# Designing a minibinder against PhoB

Target, the phosphate regulon response regulator PhoB from Sphingobacteriaceae (possibly a single domain): MKRTNILVIEDDHAIRDIVSYVLWSEGYDVLTCDTLEPLEQIAACRPELIVLDEWINAREGTMLCKEIKKIHQLARVPVIILSTASDIEQIALSCKADGFVHKPFDVDVLLAEIKKCLTKNADAISHQ

Starting design, a 63-residue minibinder: QSRRERRLRLFRRFLAVLARDHNLSPEQYEQYEEEFERLFGLDDEWARRRGGRRRRRRRRRRR

Computed backbone of the complex, before any changes:
């Protein structure tokens, strides 16, 4: 049985380990990146969805989200932003992220956002 | 069951898996606990209070 491949982009190892455990326990294949990887290497992982922390190594994850959307191999991959920002919806819209989750969050909220983004992506592909 | 109880069960399961692969120092344990609380909130009362003083901002974000 094929598992959906999710990439978690986060520079804090504790957050990476925690989020990875949660997603793995729900049946996903999880890869992690601390954002020092070139986008080419990220694309080689062939992620089907990306969970991206808004603040990574003192830079905005929104910049990375915009770069991801410009890469042919990654442009159609859903990106979900995790953030404590009160205006996260506006932030996600500005970088063309496909979803967002406010911290702190219930695990079920993240899982539902992931499923929603994967479903919309599958529908979009079938219409092309 | 309360949200707190579900979150504590999740944290304990996470730690059990992590401890199989790592020897955790007290400092590492505290770091995981702190980040777990930031991600999932262990106290709904704390979350309700942050609105008026949000600024406490600082916290936590890396730069």
């Amino acid at each position: 049985m094929k598992r959906t491949n999710i990439l978690v982009i986060e520079d804090d190892h504790a957050i990476r380990d925690i989020v990875s455990y949660v997603l793995w326990s729900e049946g996903y294949d999880v890869l992690t990146c601390d954002t020092l990887e070139p986008l080419e290497q990220i694309a080689a992982c062939r992620p089907e969805l990306i969970v991206l922390d808004e603040w990574i190594n003192a830079r905005e994850g929104t910049m990375l989200c915009k770069e991801i959307k410009k890469i042919h191999q990654l442009a159609r991959v859903p990106v979900i932003i995790l953030s404590t920002a009160s205006d996260i919806e506006q932030i996600a819209l500005s970088c063309k992220a496909d979803g967002f989750v406010h911290k702190p969050f219930d695990v079920d909220v993240l899982l539902a956002e992931i499923k929603k983004c994967l479903t919309k992506n599958a529908d979009a592909i079938s219409h092309q | 069951q309360s949200r707190r109880e579900r979150r504590l069960r999740l944290f304990r399961r996470f730690l059990a898996v992590l401890a199989r692969d790592h020897n955790l120092s007290p400092e590492q344990y505290e770091q995981y606990e702190e980040e777990f609380e930031r991600l999932f909130g262990l106290d709904d009362e704390w979350a309700r209070r942050r609105g008026g003083r949000r600024r406490r901002r600082r916290r936590r974000r890396r730069r």

The site lay across a target helix and a neighbouring loop. The helix offered nonpolar side chains at Ala14, Ile15, Ile18 and Val22, an aromatic ring at Tyr21 and acids at Asp17 and Glu26, with Asp12 just before it. The loop ran from Lys103 through Pro104, Phe105 and Asp106 into a second helix beginning with Val107 and Asp108.

All structures and binding effects described here came from computation, not experiment. Each mutant was compared with its parent, the best design up to that point.

## The Tyr21 face

Basically, L10V pushed predicted binding far downward. The binder's Leu10, in helix 1, had rested against target Tyr21 and Val22, whereas the valine mutant could not be placed reliably on the target. Valine is shorter and less comfortable in a helix, so either reach or helix stability may have suffered. The starting design remained the parent.

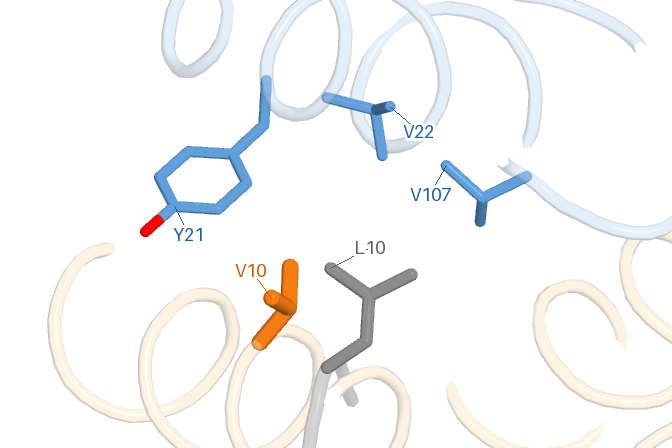
L10V near Tyr21, Val22 and Val107, with the old side chain gray, the new one orange and target residues blue. Throughout, dashed lines are the polar contacts of just the one model drawn; the text counts only contacts that most of the models share.

Our model estimated that R13L with R50V greatly diminished binding. In the binder, Arg13 had only grazed target Tyr21, and Arg50 in helix 3 had no lasting contact. The mutant's binding mode was too uncertain to interpret. Those sparse contacts did not explain the loss, and neither replacement could be blamed individually. Both were dropped.

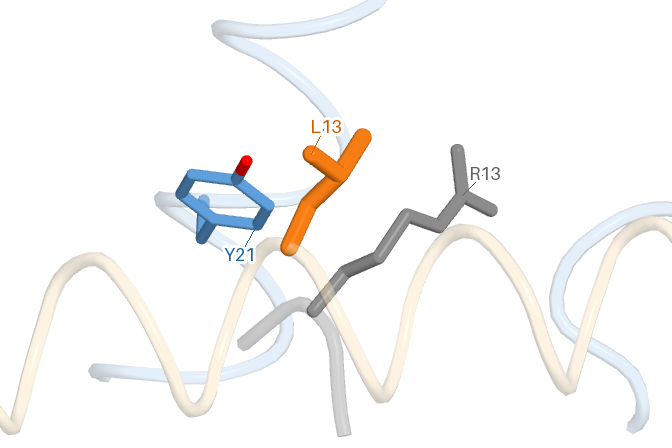
R13L beside target Tyr21.

## The Asp12 edge and the Phe105 loop

The R7N and E35A mutant was predicted to bind much more strongly than the parent. Binder Arg7 had brushed target Asp106, while Asn7 hydrogen-bonded to the backbone of target Val107. In binder helix 2, Glu35 had packed against target Ala14 and Ile15 with its negative charge close to target Asp12. Alanine preserved the packing without that charge.

Binder Phe11 also reached target Ile18, while binder Gln31 and Phe36 lost their packing on target Ala14 and Ile18, respectively. The new hydrogen bond and the relief of repulsion were both plausible contributors, but were never separated. This mutant became the parent.

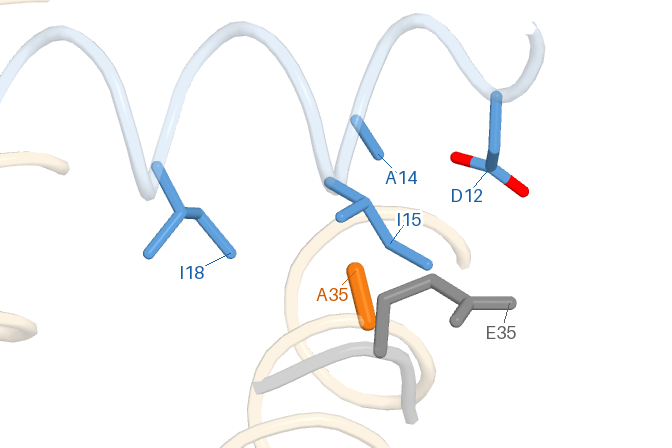
E35A among target Asp12, Ala14, Ile15 and Ile18.

With G41N, the modelled complex seemed far more tightly bound. Gly41, in the binder loop after helix 2, had hardly met target Pro104. Asn41 packed against target Pro104, Phe105 and Asp106, made a backbone-to-backbone hydrogen bond with Phe105 and added a hydrogen bond to Asp106. Asparagine tolerates many of the turn conformations that glycine adopts, so it probably supplied a polar partner for the target loop while preserving the binder's turn. G41N was carried forward alongside R7N and E35A.

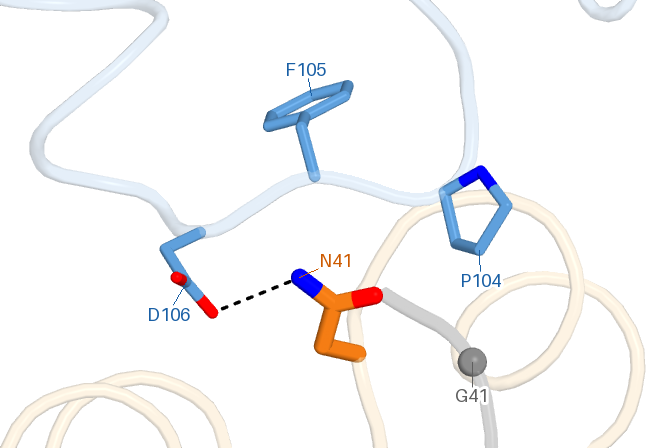
G41N against target Pro104, Phe105 and Asp106.

## The binder's outer surface

D21E with R54T was a probable wash for predicted binding. Binder positions 21, in helix 1, and 54, in helix 3, made no sustained target contact before or after. Lengthening one acid and removing a remote positive charge apparently mattered little, and the parent was kept.

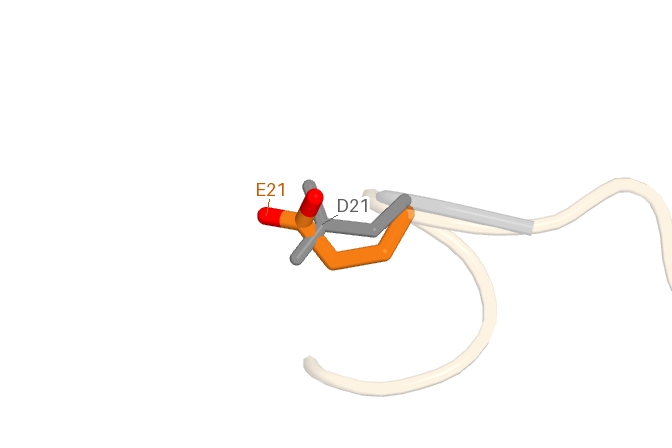
D21E, with no target residue near enough to draw.

Basically, Q1E with Q28E left predicted binding where it was. The binder's N-terminal residue and position 28 in helix 2 stayed clear of the target as either amides or acids. The added negative charges were presumably too distant to trouble the target's acidic residues. Neither was retained.

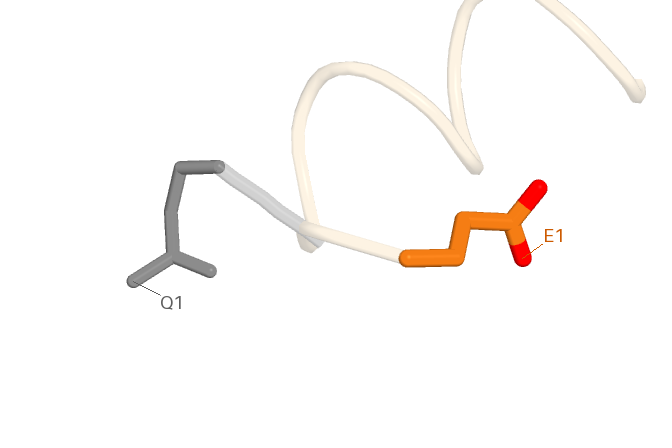
Q1E, with the old binder laid onto the new pose and no target residue close enough to show.

## The Ile18 patch and its border

Our model estimated that F14D with L39F sharply diminished binding. Binder Phe14 had covered target Asp17, Ile18 and Tyr21. Binder Leu39 had packed on target Ile15, Ile18, Val19 and Phe105, and shared a backbone hydrogen bond with Phe105.

The mutant adopted a different pose. Its Asp14 hydrogen-bonded to target His13 and touched Ala14 and Asp17, the latter carrying the same charge, while its Phe39 lay against target Tyr21 and Trp24. Neither residue still covered Ile18, which likely explained much of the loss, although their shares were unknown. The pair was discarded.

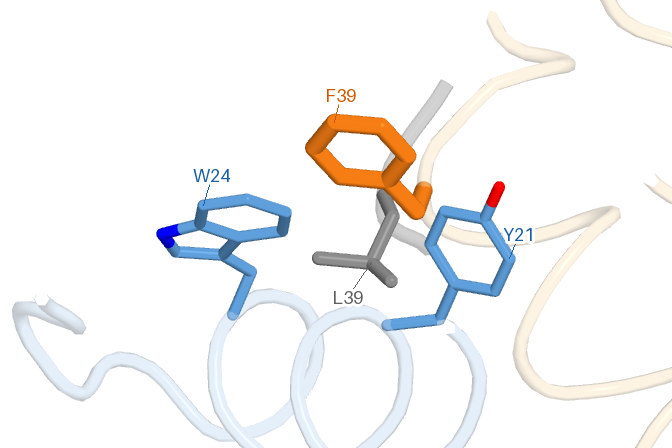
L39F with target Tyr21 and Trp24, the old binder laid onto the new pose.

The V17R mutant appeared, in the prediction, to bind about as strongly as the parent. Binder Val17 had skimmed target Tyr21, and the longer arginine lay against both Tyr21 and Trp24. Arginine can stack on aromatic rings, but extra contact at this border brought no evident benefit, so valine stayed.

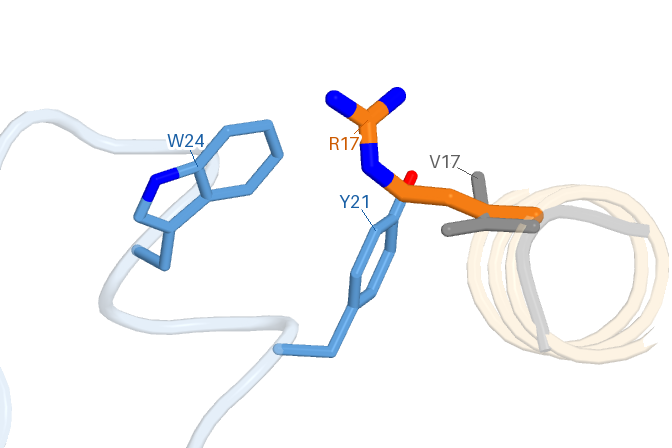
V17R beside target Tyr21 and Trp24.

With D21E alone, the modelled complex seemed just as tightly bound. Neither acid at binder position 21 engaged the target, in agreement with the earlier paired mutant. The parent was unchanged.

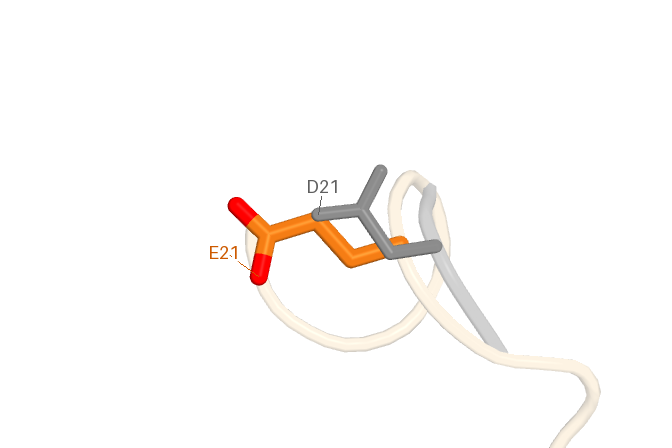
D21E on its own, with no target residue within drawing range.

## Around Phe105 and Val107

L10A with F40W was predicted to be a severe impairment. In this parent, binder Leu10 only brushed target Tyr21, Ser25 and Val107, and alanine made similarly faint contacts with Tyr21, Val22 and Val107. The binder's loop residue Phe40 had nestled against target Ile18, Phe105 and Val107. Tryptophan kept these and added Val22, while binder Val17 settled onto target Tyr21.

The contacts therefore did not explain the decline. The larger ring may have fitted poorly, but shortening Leu10 had already been costly in the starting design and could have contributed again. Both replacements were dropped.

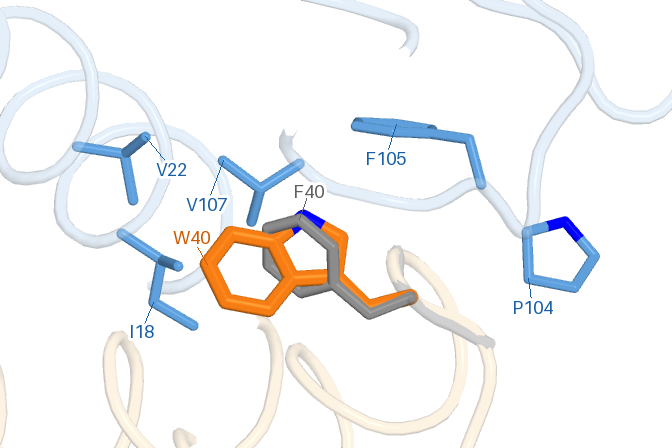
F40W among target Ile18, Val22, Pro104, Phe105 and Val107.

Basically, R4T with F40Y drove predicted binding steeply downward. Binder position 4 gave up a marginal contact with target Asp106, and Tyr40 kept the same three partners as phenylalanine. Elsewhere, binder Phe11 lost its packing on target Ile18, and binder Asn41 stopped packing on target Phe105 and Asp106. The tyrosine hydroxyl may have been awkward in these nonpolar surroundings and displaced its neighbours, though an effect of threonine on helix 1 could not be excluded. The parent stood.

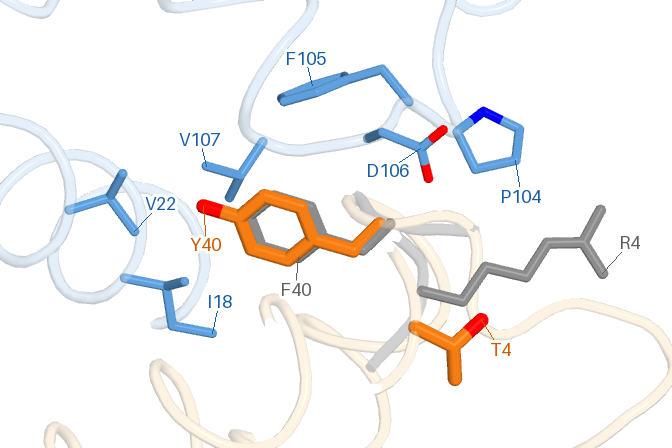
F40Y and R4T with target Ile18, Val22, Pro104, Phe105, Asp106 and Val107.

## The polar rim

Our model estimated that R4A with Q31E did not appreciably change binding. Binder Ala4 grazed target Asp106 much as arginine had. Binder Gln31 had been in light contact with target His13 and Ala14, whereas glutamate packed against His13 and hydrogen-bonded to it. At the rim, such a bond may merely replace one to water. The pair was not adopted.

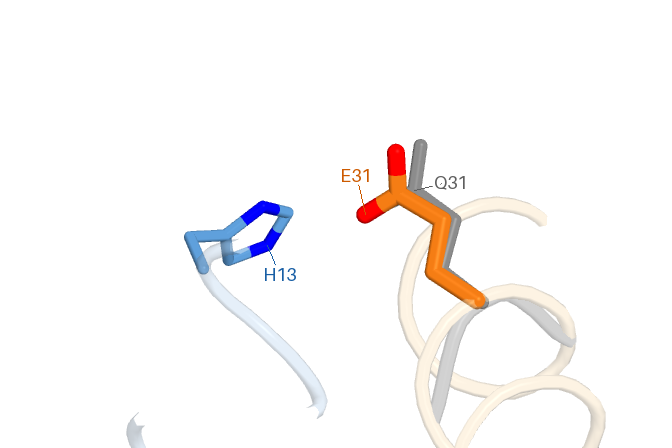
Q31E beside target His13.

The R6M mutant was expected to bind about as strongly as the parent. Binder Arg6 had formed salt bridges with target Glu26 and Asp108, and methionine made no persistent contact. Those bridges apparently contributed little overall, perhaps because the cost of stripping water from the charges offset their attraction. Arg6 nevertheless remained.

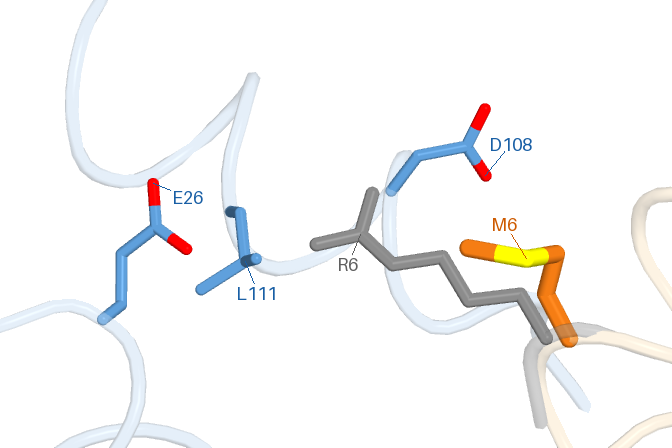
R6M near target Glu26, Asp108 and Leu111.

## Contacts with Asp106

With F36I and N41T, the modelled complex seemed much more loosely bound. Binder Ile36 packed on target Ile18, which phenylalanine had only brushed. Binder Thr41 retained the packing and backbone hydrogen bond with target Phe105, but lost Pro104 and both the packing and hydrogen bond with Asp106.

Binder Asn7 also lost its hydrogen bonds to target Asp106 and the Val107 backbone, and binder Arg3 no longer packed on Asp106. New packing of binder Asn7 and Phe11 on target Val107, and of binder Leu39 on target Lys103, did not compensate. The disrupted polar network pointed toward the branched threonine, but it was not tested alone. Neither replacement was kept.

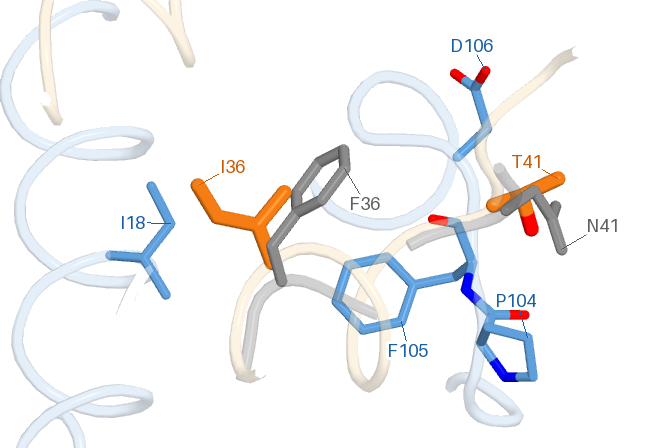
N41T and F36I with target Ile18, Pro104, Phe105 and Asp106.

## Helix 1 over Tyr21 and Ile18

R13E came out of the prediction as a probable wash. Both side chains at binder position 13 packed against target Tyr21, despite their opposite charges. This suggested that the contact did not depend on charge, and the parent was retained.

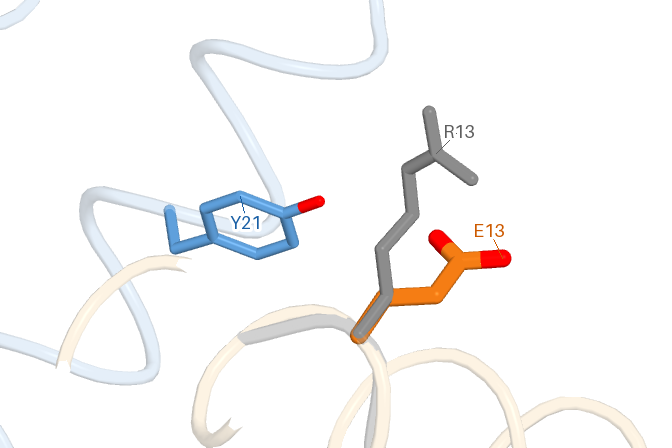
R13E against target Tyr21.

Basically, R4H with R13Q moved predicted binding nowhere. Binder His4 turned a faint contact with target Asp106 into a hydrogen bond, while binder Arg3 lost its packing there, possibly an even exchange. Binder Gln13 still rested on target Tyr21. Position 13 had thus accepted three long polar side chains, leaving the earlier loss with R13L and R50V unexplained. The parent again stayed.

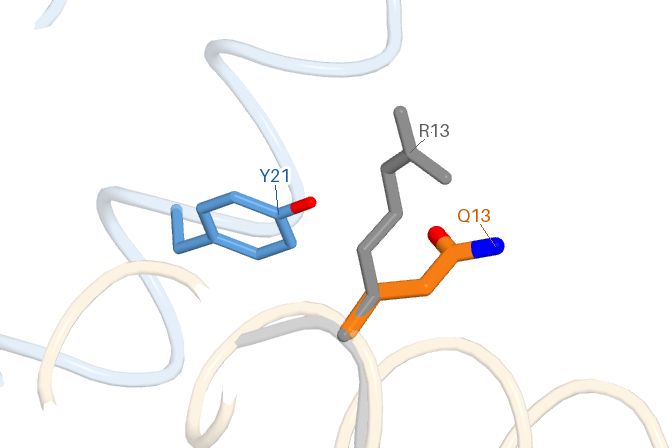
R13Q against target Tyr21.

Our model estimated that F11A diminished binding. Binder Phe11 had packed on target Ile18, which alanine did not reach. Binder Phe36 gained contact with Ile18 instead, and binder Asn41 lost its packing on target Asp106. The ring probably both covered the nonpolar patch and helped position its neighbours, so it was kept.

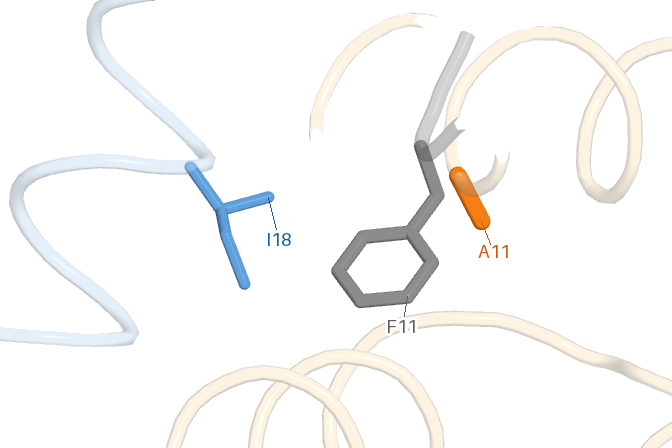
F11A near target Ile18.

The F11L and V17I mutant was predicted to bind far less strongly than the parent. Like alanine, leucine at binder position 11 made no steady target contact, and the same shifts at binder Phe36 and Asn41 followed. Binder Ile17 packed on target Tyr21 more fully than valine had. Losing the ring was the likelier cause, given F11A, but the contacts did not explain why this decline was larger. The pair was dropped.

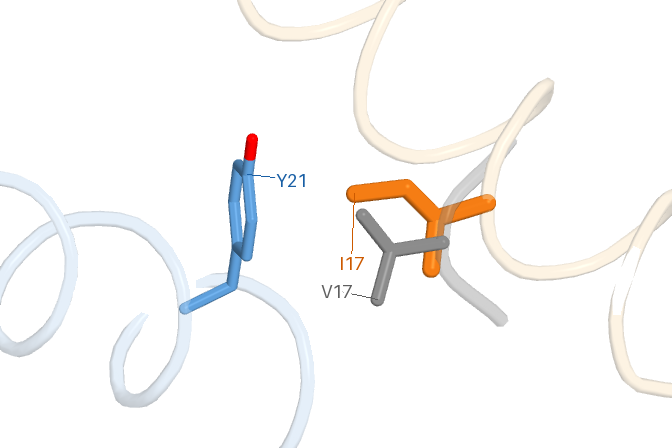
V17I against target Tyr21.

## What the target wants

The best design carried R7N, E35A and G41N. Its interface was modelled with confidence, and its predicted binding was far stronger than that of the starting design.

Final design: QSRRERNLRLFRRFLAVLARDHNLSPEQYEQYEEAFERLFNLDDEWARRRGGRRRRRRRRRRR

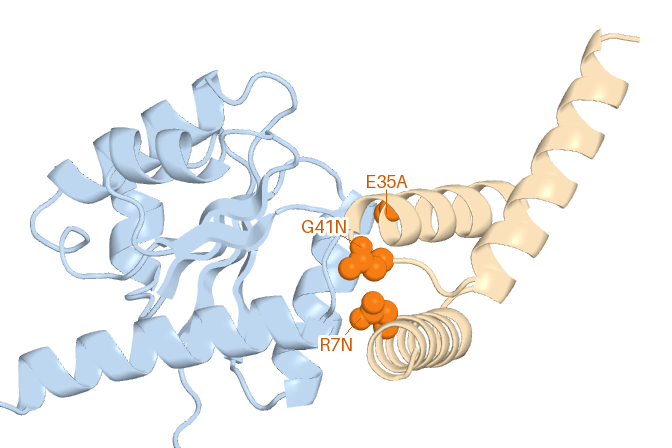
The whole final complex, with the target pale blue, the binder pale orange and side chains that differ from the start as orange spheres.

The predictions favored a nonpolar cover over target Ile18 and its neighbours, supplied by binder Phe11, Phe14, Leu39 and Phe40. Binder Tyr32 joined them and hydrogen-bonded to target Asp17, although it was never varied. The direct evidence supported a ring at position 11 and leucine over valine at position 10, the latter in the starting design. Paired mutants argued more tentatively against an acid at 14 or a ring larger than the existing side chain at 39 or 40.

Along target Pro104 to Val107, the predictions favored neutral hydrogen-bonding side chains, most clearly binder Asn41 and, with less certainty, Asn7. Near target Asp12 they favored a small, uncharged residue at binder position 35 over an acid, though that replacement was made only together with R7N. Binder Arg38 formed a salt bridge with Asp12 in the final model.

Rim contacts at binder positions 4, 6, 13, 17 and 31 tolerated several replacements without any predicted gain. The designs to avoid, by these predictions, were those that gave up the packing on target Ile18 or the hydrogen bonds around target Asp106, even when they gained contacts elsewhere.